# Substitutions in an antibody Fv against a bacterial Ada metal-binding domain

Target, a bacterial Ada DNA repair metal-binding domain-containing protein: MSKAWRLVGADGNSYDSDRPGALGGHRRSRIYGRLDCRAALQAIARGGYVKNRVFFLNQTDARAAGYRPCAVCLPQDYARWKMQQDQAAASR

Starting Fv: VH: EVQLVQSGAEVKKPGSSVKVSCKASGYTFTEYTMHWVRQAPGQGLEWIGEIGVLYDKPKYNQKFKDRATLTVDKSTSTAYMELSSLRSEDTAVYYCARLFPLNQNKVDDVWGQGTLVTVSS VL: DIQMTQSPSSVSASVGDRVTITCKASQSVLILLAWYQQKPGKSPKLLIYKLTGPQSGVPSRFSDSGSGTDFTLTISSLQPEDFATYFCQQDYSVPLTFGGGTKVEIK

Co-folded model of the target and the binder:
């Protein structure tokens, strides 16, 4: 079985997988989203995004690696993440 | 194998509605956006709209906004397109499609077989 | 809305000919531009997405060029199986829009 897919794991480190990722991310902004996210495709098309493009097996790995959901293509997940961030800020 | 299988051809009268189904298999239905595109006989392609399956929030081409309704049934992995107040110019083949999911350096597009809708008096 | 103007609308060519199809967008779509092949009675088939290049199994005689507003699909040596209609499509913004098509007929 060929491990043809380079993914980022829950620890933030790259690994080779025999499964393609289900999500794409941007290493610098720490945002993850759907593979068909138009905003991400536009960023990739501008050329500054490609070397920072990463892929995750699932949302659990992306969240554990410190990435947040895209507000455009994952709006329900973003709203839930935002609520968690507001609660954490209130507890400080 | 990834497949989109659409419901069969329909003949409709002006003023009525049609609802076309698109059943997905071979992939996780909720992770992708579903698009709807139509093609009138001998004509080009026209985008009707898209729906993000998980959040069930469609976007429409403004031309169809008042007449088109996109929905999904997650339990059966099926997308639906309903077009109301049909006119003869709505005679077309209607396609569902999964478009431009970028994974590494590849996109994996999938199109349904098309559904002919004929609107005639 | 971004208008996609495609030319020519049709072309008659012989096997082995070079066929060039152009597509102009009314505003920049960067490289978010797709080329489809459609045979009679069939669904469109994605040939090339400019961002990623040709799809798997697409013969090397198909190539594309351009960015921004001006795009070209070239068939370097036309084969009998290339008899079809070709469309461009922008994926930059909704509504997604298509060129009017180019019907390639073999003489």
């Amino acid at each position: 079985m060929s491990k043809a897919w380079r993914l980022v794991g829950a620890d933030g480190n790259s690994y080779d997988s025999d499964r393609p990722g289900a999500l794409g991310g941007h290493r610098r902004s720490r945002i993850y989203g759907r593979l068909d996210c138009r905003a991400a495709l536009q960023a990739i098309a501008r050329g500054g995004y490609v070397k920072n493009r990463v892929f995750f097996l699932n949302q659990t790995d992306a969240r554990a690696a410190g990435y947040r959901p895209c507000a455009v293509c994952l709006p329900q997940d973003y709203a839930r993440w935002k609520m968690q961030q507001d609660q954490a800020a209130a507890s400080r | 194998e990834v497949q989109l299988v659409q419901s069969g051809a329909e003949v409709k009268k002006p003023g009525s509605s049609v609802k076309v189904s698109c059943k997905a298999s071979g992939y996780t239905f909720t992770e992708y956006t579903m698009h709807w595109v139509r093609q009138a006989p001998g004509q080009g392609l026209e985008w009707i709209g898209e729906i993000g399956v998980l959040y069930d929030k469609p976007k429409y081409n403004q031309k169809f906004k008042d007449r088109a309704t996109l929905t999904v049934d997650k339990s059966t992995s099926t997308a639906y397109m309903e077009l109301s107040s049909l006119r003869s110019e709505d005679t077309a083949v209607y396609y569902c499609a999964r478009l431009f999911p970028l994974n590494q350096n590849k996109v994996d597009d999938v199109w349904g077989q098309g559904t002919l809708v004929t609107v005639s008096s | 809305d971004i208008q996609m103007t495609q030319s020519p609308s049709s072309v008659s060519a012989s096997v082995g000919d070079r066929v060039t199809i152009t597509c102009k967008a009314s505003q920049s779509v960067l490289i978010l531009l797709a080329w489809y092949q459609q045979k009679p009675g069939k669904s469109p088939k994605l040939l090339i997405y400019k961002l990623t290049g040709p799809q798997s199994g697409v013969p090397s005689r198909f190539s594309d060029s351009g960015s921004g507003t001006d795009f070209t699909l070239t068939i370097s040596s036309l084969q009998p199986e290339d008899f079809a209609t070709y469309f461009c499509q922008q994926d930059y913004s909704v509504p997604l829009t298509f060129g009017g098509g180019t019907k390639v007929e073999i003489k």

Everything said here about binding, structures and outcomes alike, comes from computed predictions rather than measurement. Numbering is sequential along each chain. Antibody residues are marked heavy or light, and unmarked residues belong to the target.

In the starting model, heavy CDR1 hydrogen-bonded to R34 and D36 in a target loop. Heavy CDR3 paired with the backbone of L35 and reached the strand residues W5, R6 and F55, while heavy Y55 rested on P75 and Q76. The light chain covered the helix from R38 to R46, with R38 salt-bridged to light D91 and heavy E50. This design was the initial reference, meaning the best so far, on which each round was built and judged.

## Round 1: heavy F100L/L102N

With heavy F100L/L102N, predicted affinity was lower. Heavy L102 had paired backbone to backbone with L35 and leaned on L41. The asparagine still reached both, and heavy position 100 remained marginal. Although the heavy chain picked up contacts with W5, P20 and A22, its CDR1 lost backbone hydrogen bonds to R34 and D36, suggesting a poorer seat on that loop.

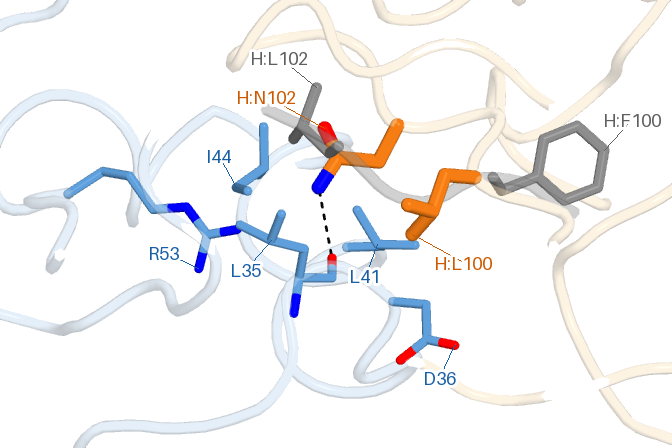
Heavy F100L/L102N near L35, D36 and L41, with old side chains gray, new ones orange and target residues blue. Here and below, any dashes link polar atoms that lie close in one sampled model; the discussion ignores those that don't recur across predictions.

## Round 2: heavy N103S/Q104P

The heavy N103S/Q104P variant was predicted to bind far worse. In the reference, heavy N103 bonded to the G21 backbone and lay against L35, while heavy Q104 rested on W5 and F55 and bonded to the R6 backbone. The variant could not be placed reliably, so its contacts were unknown. Proline may have distorted the loop, but its effect was not separated from the serine's.

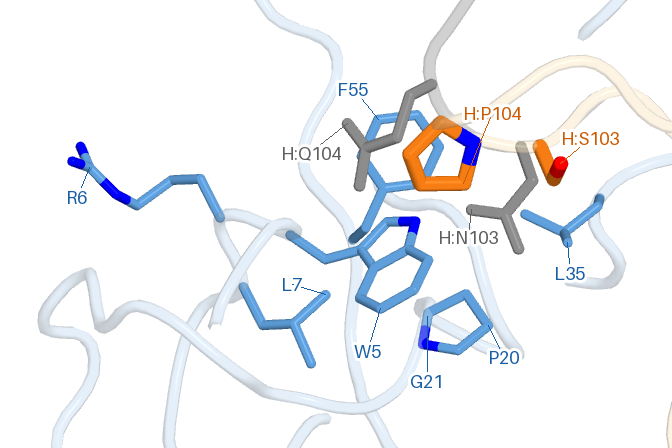
Heavy N103S/Q104P with W5, R6, G21, L35 and F55.

## Round 3: light L30F/L51P

Light L30F/L51P was predicted to weaken binding. The phenylalanine covered A45 and R46 as leucine had, but the proline gave up the packing of light L51 against I44 and A45. New light-chain hydrogen bonds to R38 and R46 apparently could not make up for uncovering this nonpolar patch.

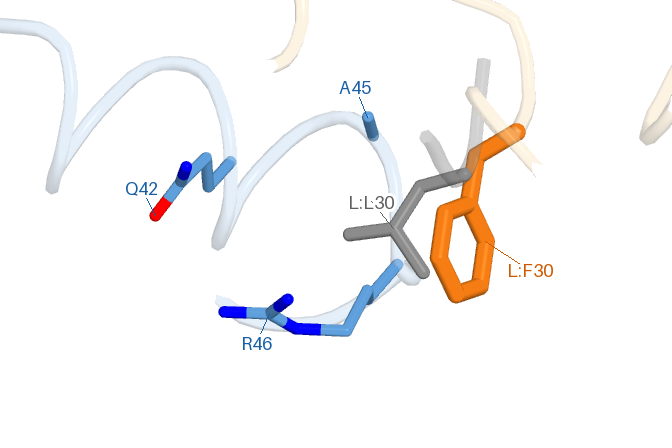
Light L30F beside Q42, A45 and R46.

## Round 4: heavy Y32Q/L102W

Heavy Y32Q/L102W gave a lower predicted affinity. The tryptophan spread across L41, I44 and R53 but lost the backbone pairing with L35. The glutamine only grazed L35, and backbone bonds from heavy CDR1 to R34 and D36 disappeared, as in round 1. Extra packing seemed a poor trade for that network.

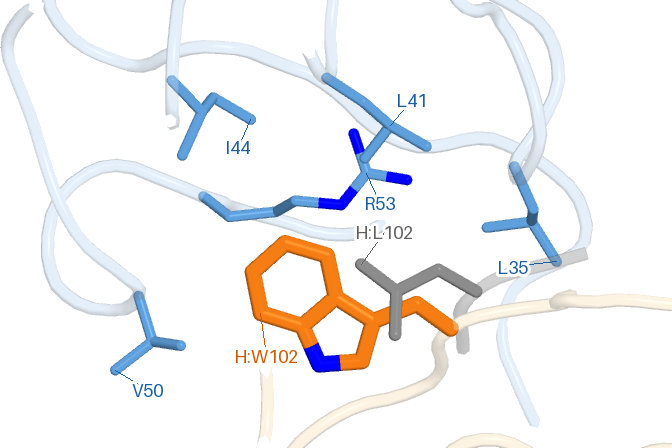
Heavy L102W among L35, L41, I44 and R53.

## Round 5: heavy E31D/light Y92Q

The design carrying heavy E31D/light Y92Q was predicted to bind better and became the reference. Locally, little changed. The shorter acid kept the backbone bond to R34, and the glutamine kept both the backbone bond and the packing at Q42. The visible gain was at heavy Y55, which now hydrogen-bonded to the backbones of L74 and D77. The Fv may have settled differently, though neither substitution could be credited alone.

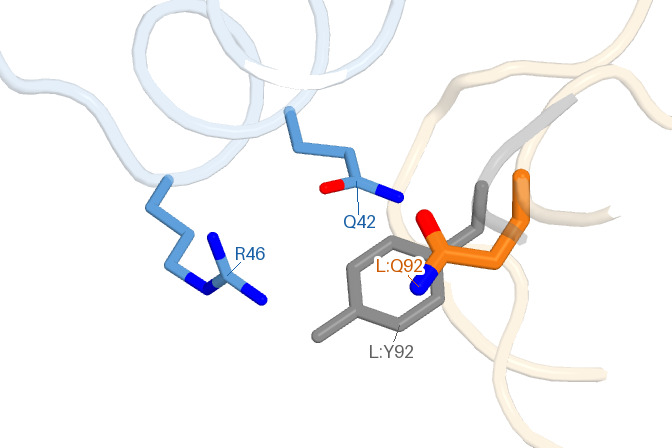
Light Y92Q next to Q42 and R46.

## Round 6: heavy D31Y/P101I

Predicted affinity was lower for heavy D31Y/P101I than for the new reference. The tyrosine exchanged the backbone bond to R34 for packing against A22, L23 and Q59, and neighbouring heavy Y32 also released R34. The isoleucine kept proline's contact with L35 and added D36, to which heavy T33 gained a hydrogen bond. These additions evidently fell short.

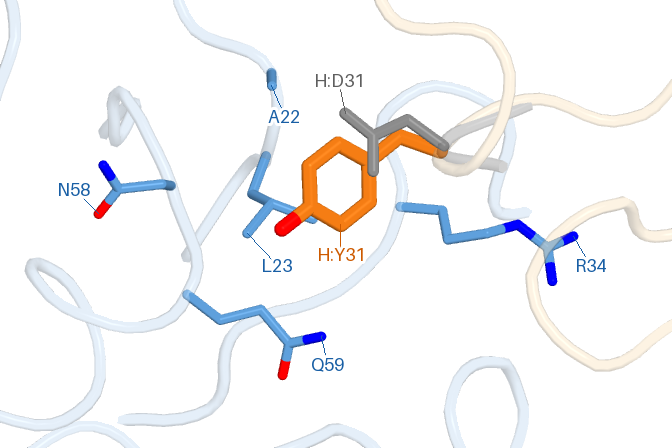
Heavy D31Y with A22, L23, R34 and Q59.

## Round 7: heavy P101T/N103D

Heavy P101T/N103D was predicted to bind worse. Threonine stayed against L35, but the aspartate lost asparagine's bond to the G21 backbone and merely brushed L35 and F55. A carboxylate cannot donate a hydrogen bond as an amide can, and its charge may have been costly beside nonpolar residues. Removing proline could also have loosened the loop.

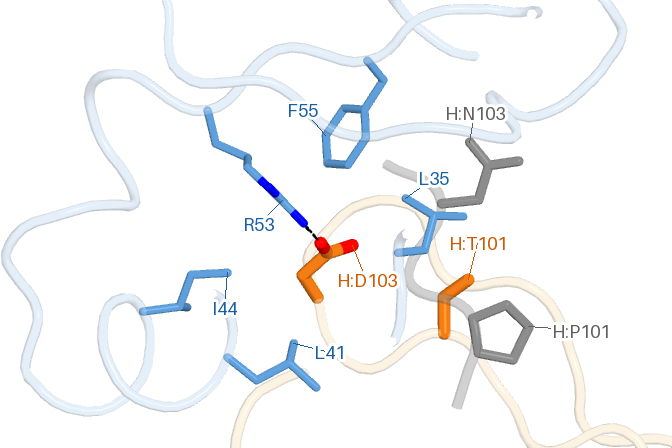
Heavy P101T/N103D near L35, L41 and F55, with the old binder laid onto the new pose.

## Round 8: light L30I/D91N

Light L30I/D91N was predicted to strengthen binding, and both substitutions were carried forward. Isoleucine sat on A45 and R46 just as leucine had. Light D91, despite its salt bridge in the starting model, made only glancing contact with R38 and L41 in the reference. The asparagine engaged R38 through both backbone and side-chain hydrogen bonds, and heavy Y32 came to rest on L35. The amide was the more visible change, but it was not tested alone.

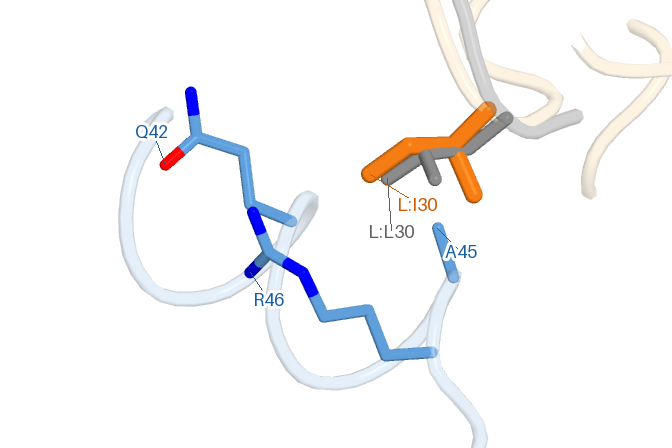
Light L30I alongside Q42, A45 and R46.

## Round 9: heavy Y55F/light N91S

Combining heavy Y55F/light N91S lowered predicted affinity. The tyrosine had packed along L74 to Q76 and hydrogen-bonded to L74, Q76 and D77. Phenylalanine, lacking the hydroxyl, kept only the packing on Q76. The short serine scarcely reached R38, and heavy Y32 lost its hold on R34 and L35. Either substitution could have explained the decline.

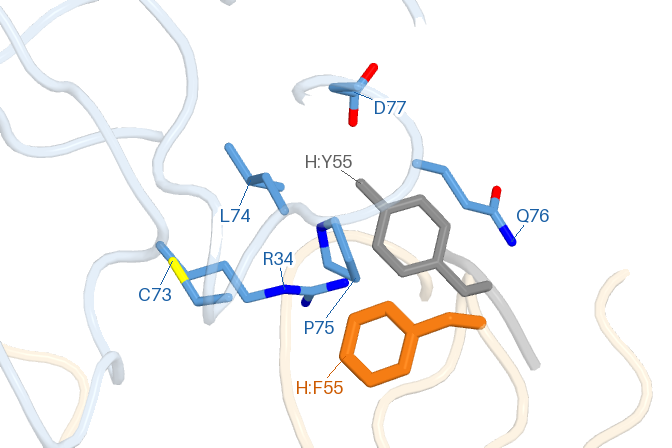
Heavy Y55F against the target segment from C73 to D77.

## Round 10: heavy G52N

The single substitution heavy G52N gave a higher predicted affinity and joined the reference. Glycine had made no consistent contact, whereas asparagine hydrogen-bonded to the C73 backbone. Heavy T30 gained a backbone bond to R34, while heavy T33 lost its bond to R34 and heavy Y55 its bond to the Q76 backbone. Here the credit was unambiguous, and the likely reason was that a small amide reached a backbone group that glycine could not.

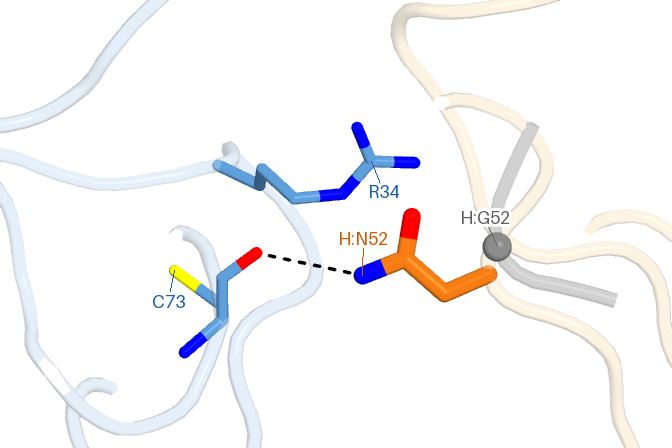
Heavy G52N with R34 and C73.

## Round 11: heavy Q104W/light N91Q

Heavy Q104W/light N91Q was predicted to weaken binding. Despite its size, the tryptophan retained only F55, losing the packing on W5 and the bond to the R6 backbone. Light Q91 kept the backbone bond to R38 but not the side-chain one. Both replacements may have been too large to reproduce the original geometry.

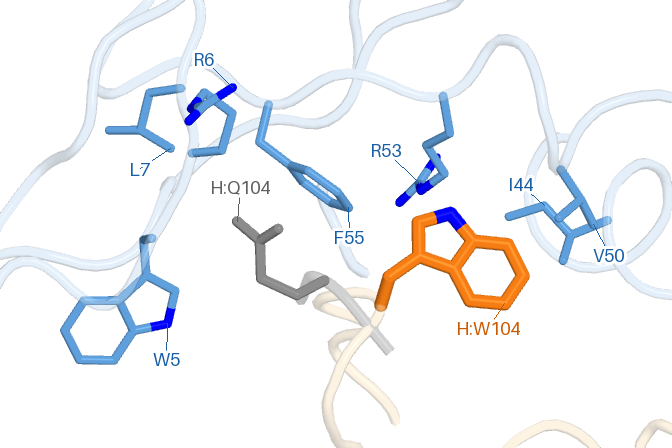
Heavy Q104W near W5, R6 and F55.

## Round 12: heavy N103I/light Q92F

Predicted affinity was essentially unchanged by heavy N103I/light Q92F, so the reference stayed. The isoleucine lost the bond to G21 and only skimmed W5, P20 and L35, while phenylalanine held Q42 as glutamine had. Light N91 went from hydrogen bonding to packing at R38, and light L32 left A45. The contacts did not explain why these losses were tolerated.

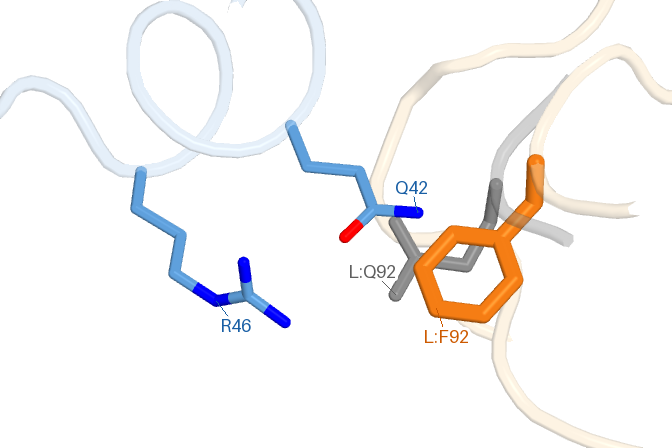
Light Q92F beside Q42 and R46.

## Round 13: heavy T33S/P101L

With heavy T33S/P101L, the Fv was predicted to bind far worse. Yet serine preserved the backbone bond to D36, leucine still lay on L35, and heavy Y32 gained packing on D36. Nothing in these contacts accounted for so large a drop. Proline's rigidity or threonine's branching may have helped to shape the loops.

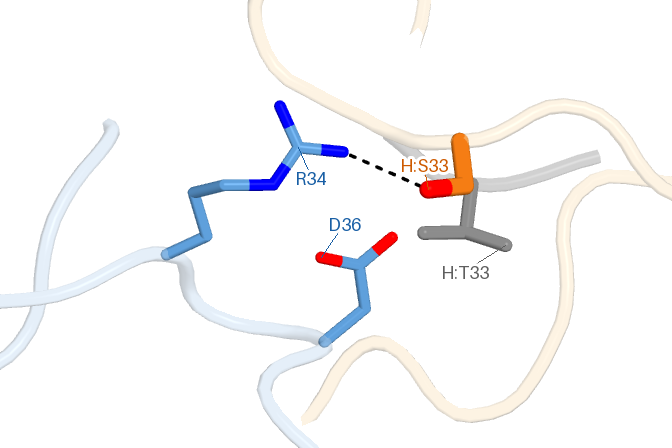
Heavy T33S by R34 and D36.

## Round 14: heavy N52R/Y55W

Heavy N52R/Y55W left predicted affinity far lower. The arginine bonded to the backbone of V72 instead of C73. The tryptophan kept Q76 but lost tyrosine's packing on L74 and P75 and its hydrogen bonds to D77. Heavy K59 no longer sat close to the like-charged R38, but any relief was apparently outweighed by the poor fit of the bulkier side chains.

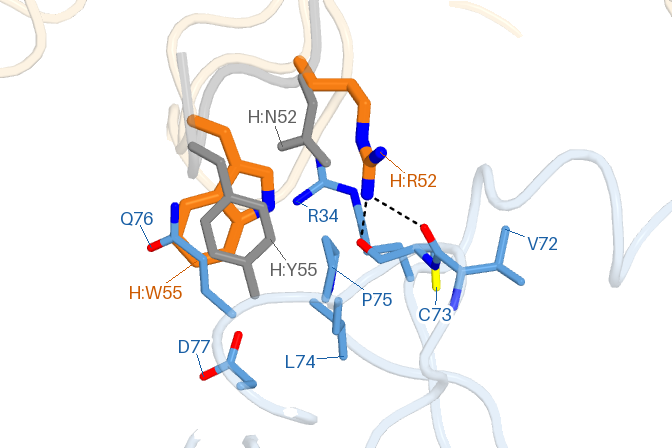
Heavy N52R/Y55W along the target segment from V72 to D77.

## Round 15: heavy D31Y/P101I

Heavy D31Y/P101I, the pair from round 6, was predicted to bind far worse than the current reference. This time the tyrosine kept the backbone bond to R34 while touching A22, and isoleucine again spanned L35 and D36. Heavy T33 and heavy Y55 even gained hydrogen bonds, to D36 and Q76 respectively. Losing R34 therefore could not explain both results. Removal of the proline, shared with rounds 7 and 13, was a plausible but unproven cause.

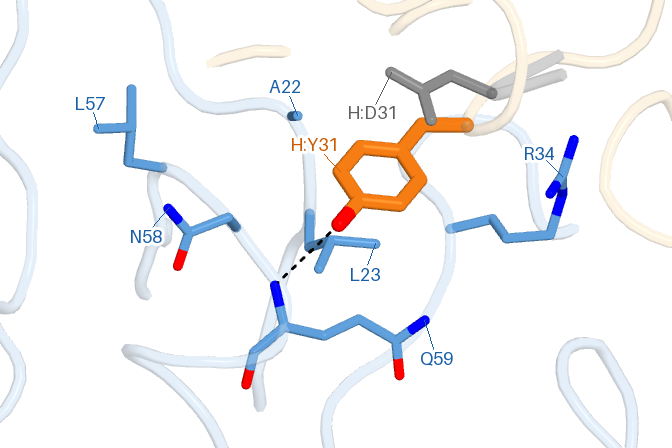
Heavy D31Y near A22, L23, R34 and Q59.

## The best design

The best design was the reference from round 10, carrying heavy E31D/G52N and light L30I/D91N/Y92Q. It was predicted to bind far better than the starting Fv, and its interface was modelled with confidence.

Final sequence: VH: EVQLVQSGAEVKKPGSSVKVSCKASGYTFTDYTMHWVRQAPGQGLEWIGEINVLYDKPKYNQKFKDRATLTVDKSTSTAYMELSSLRSEDTAVYYCARLFPLNQNKVDDVWGQGTLVTVSS VL: DIQMTQSPSSVSASVGDRVTITCKASQSVIILLAWYQQKPGKSPKLLIYKLTGPQSGVPSRFSDSGSGTDFTLTISSLQPEDFATYFCQQNQSVPLTFGGGTKVEIK

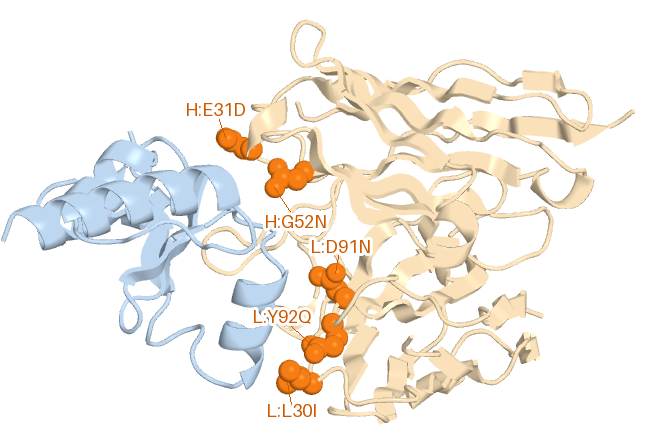
The whole final complex, with the target pale blue, the binder pale orange and side chains that differ from the start as orange spheres.

## What this target wants from a binder

At the R34 to D36 loop, the predictions favored backbone hydrogen bonds from heavy positions 30 to 33 and heavy L102, with aspartate at heavy 31 and proline at heavy 101. Every variant replacing heavy P101 or heavy L102 was predicted to bind worse, though always alongside another substitution.

Along C73 to D77, they favored side chains that hydrogen-bond to the target backbone: asparagine at heavy 52, the only gain isolated, and tyrosine at heavy 55. Glutamine at heavy 104 served similarly at R6 while covering W5 and F55.

On the helix, the favored arrangement had aliphatic residues at light 30, 31, 32 and 51 around A45, with heavy E50 and the neutral light N91 meeting R38. Light 92 held Q42 as tyrosine, glutamine or phenylalanine, and heavy 103 tolerated isoleucine in one pairing.

The predictions argued against new prolines at heavy 104 or light 51, and against added bulk such as tyrosine at heavy 31, arginine at heavy 52 or tryptophan at heavy 55, 102 or 104, all seen only in paired substitutions. Overall, they favored modest changes that preserved the backbone contacts and added well-placed hydrogen bonds.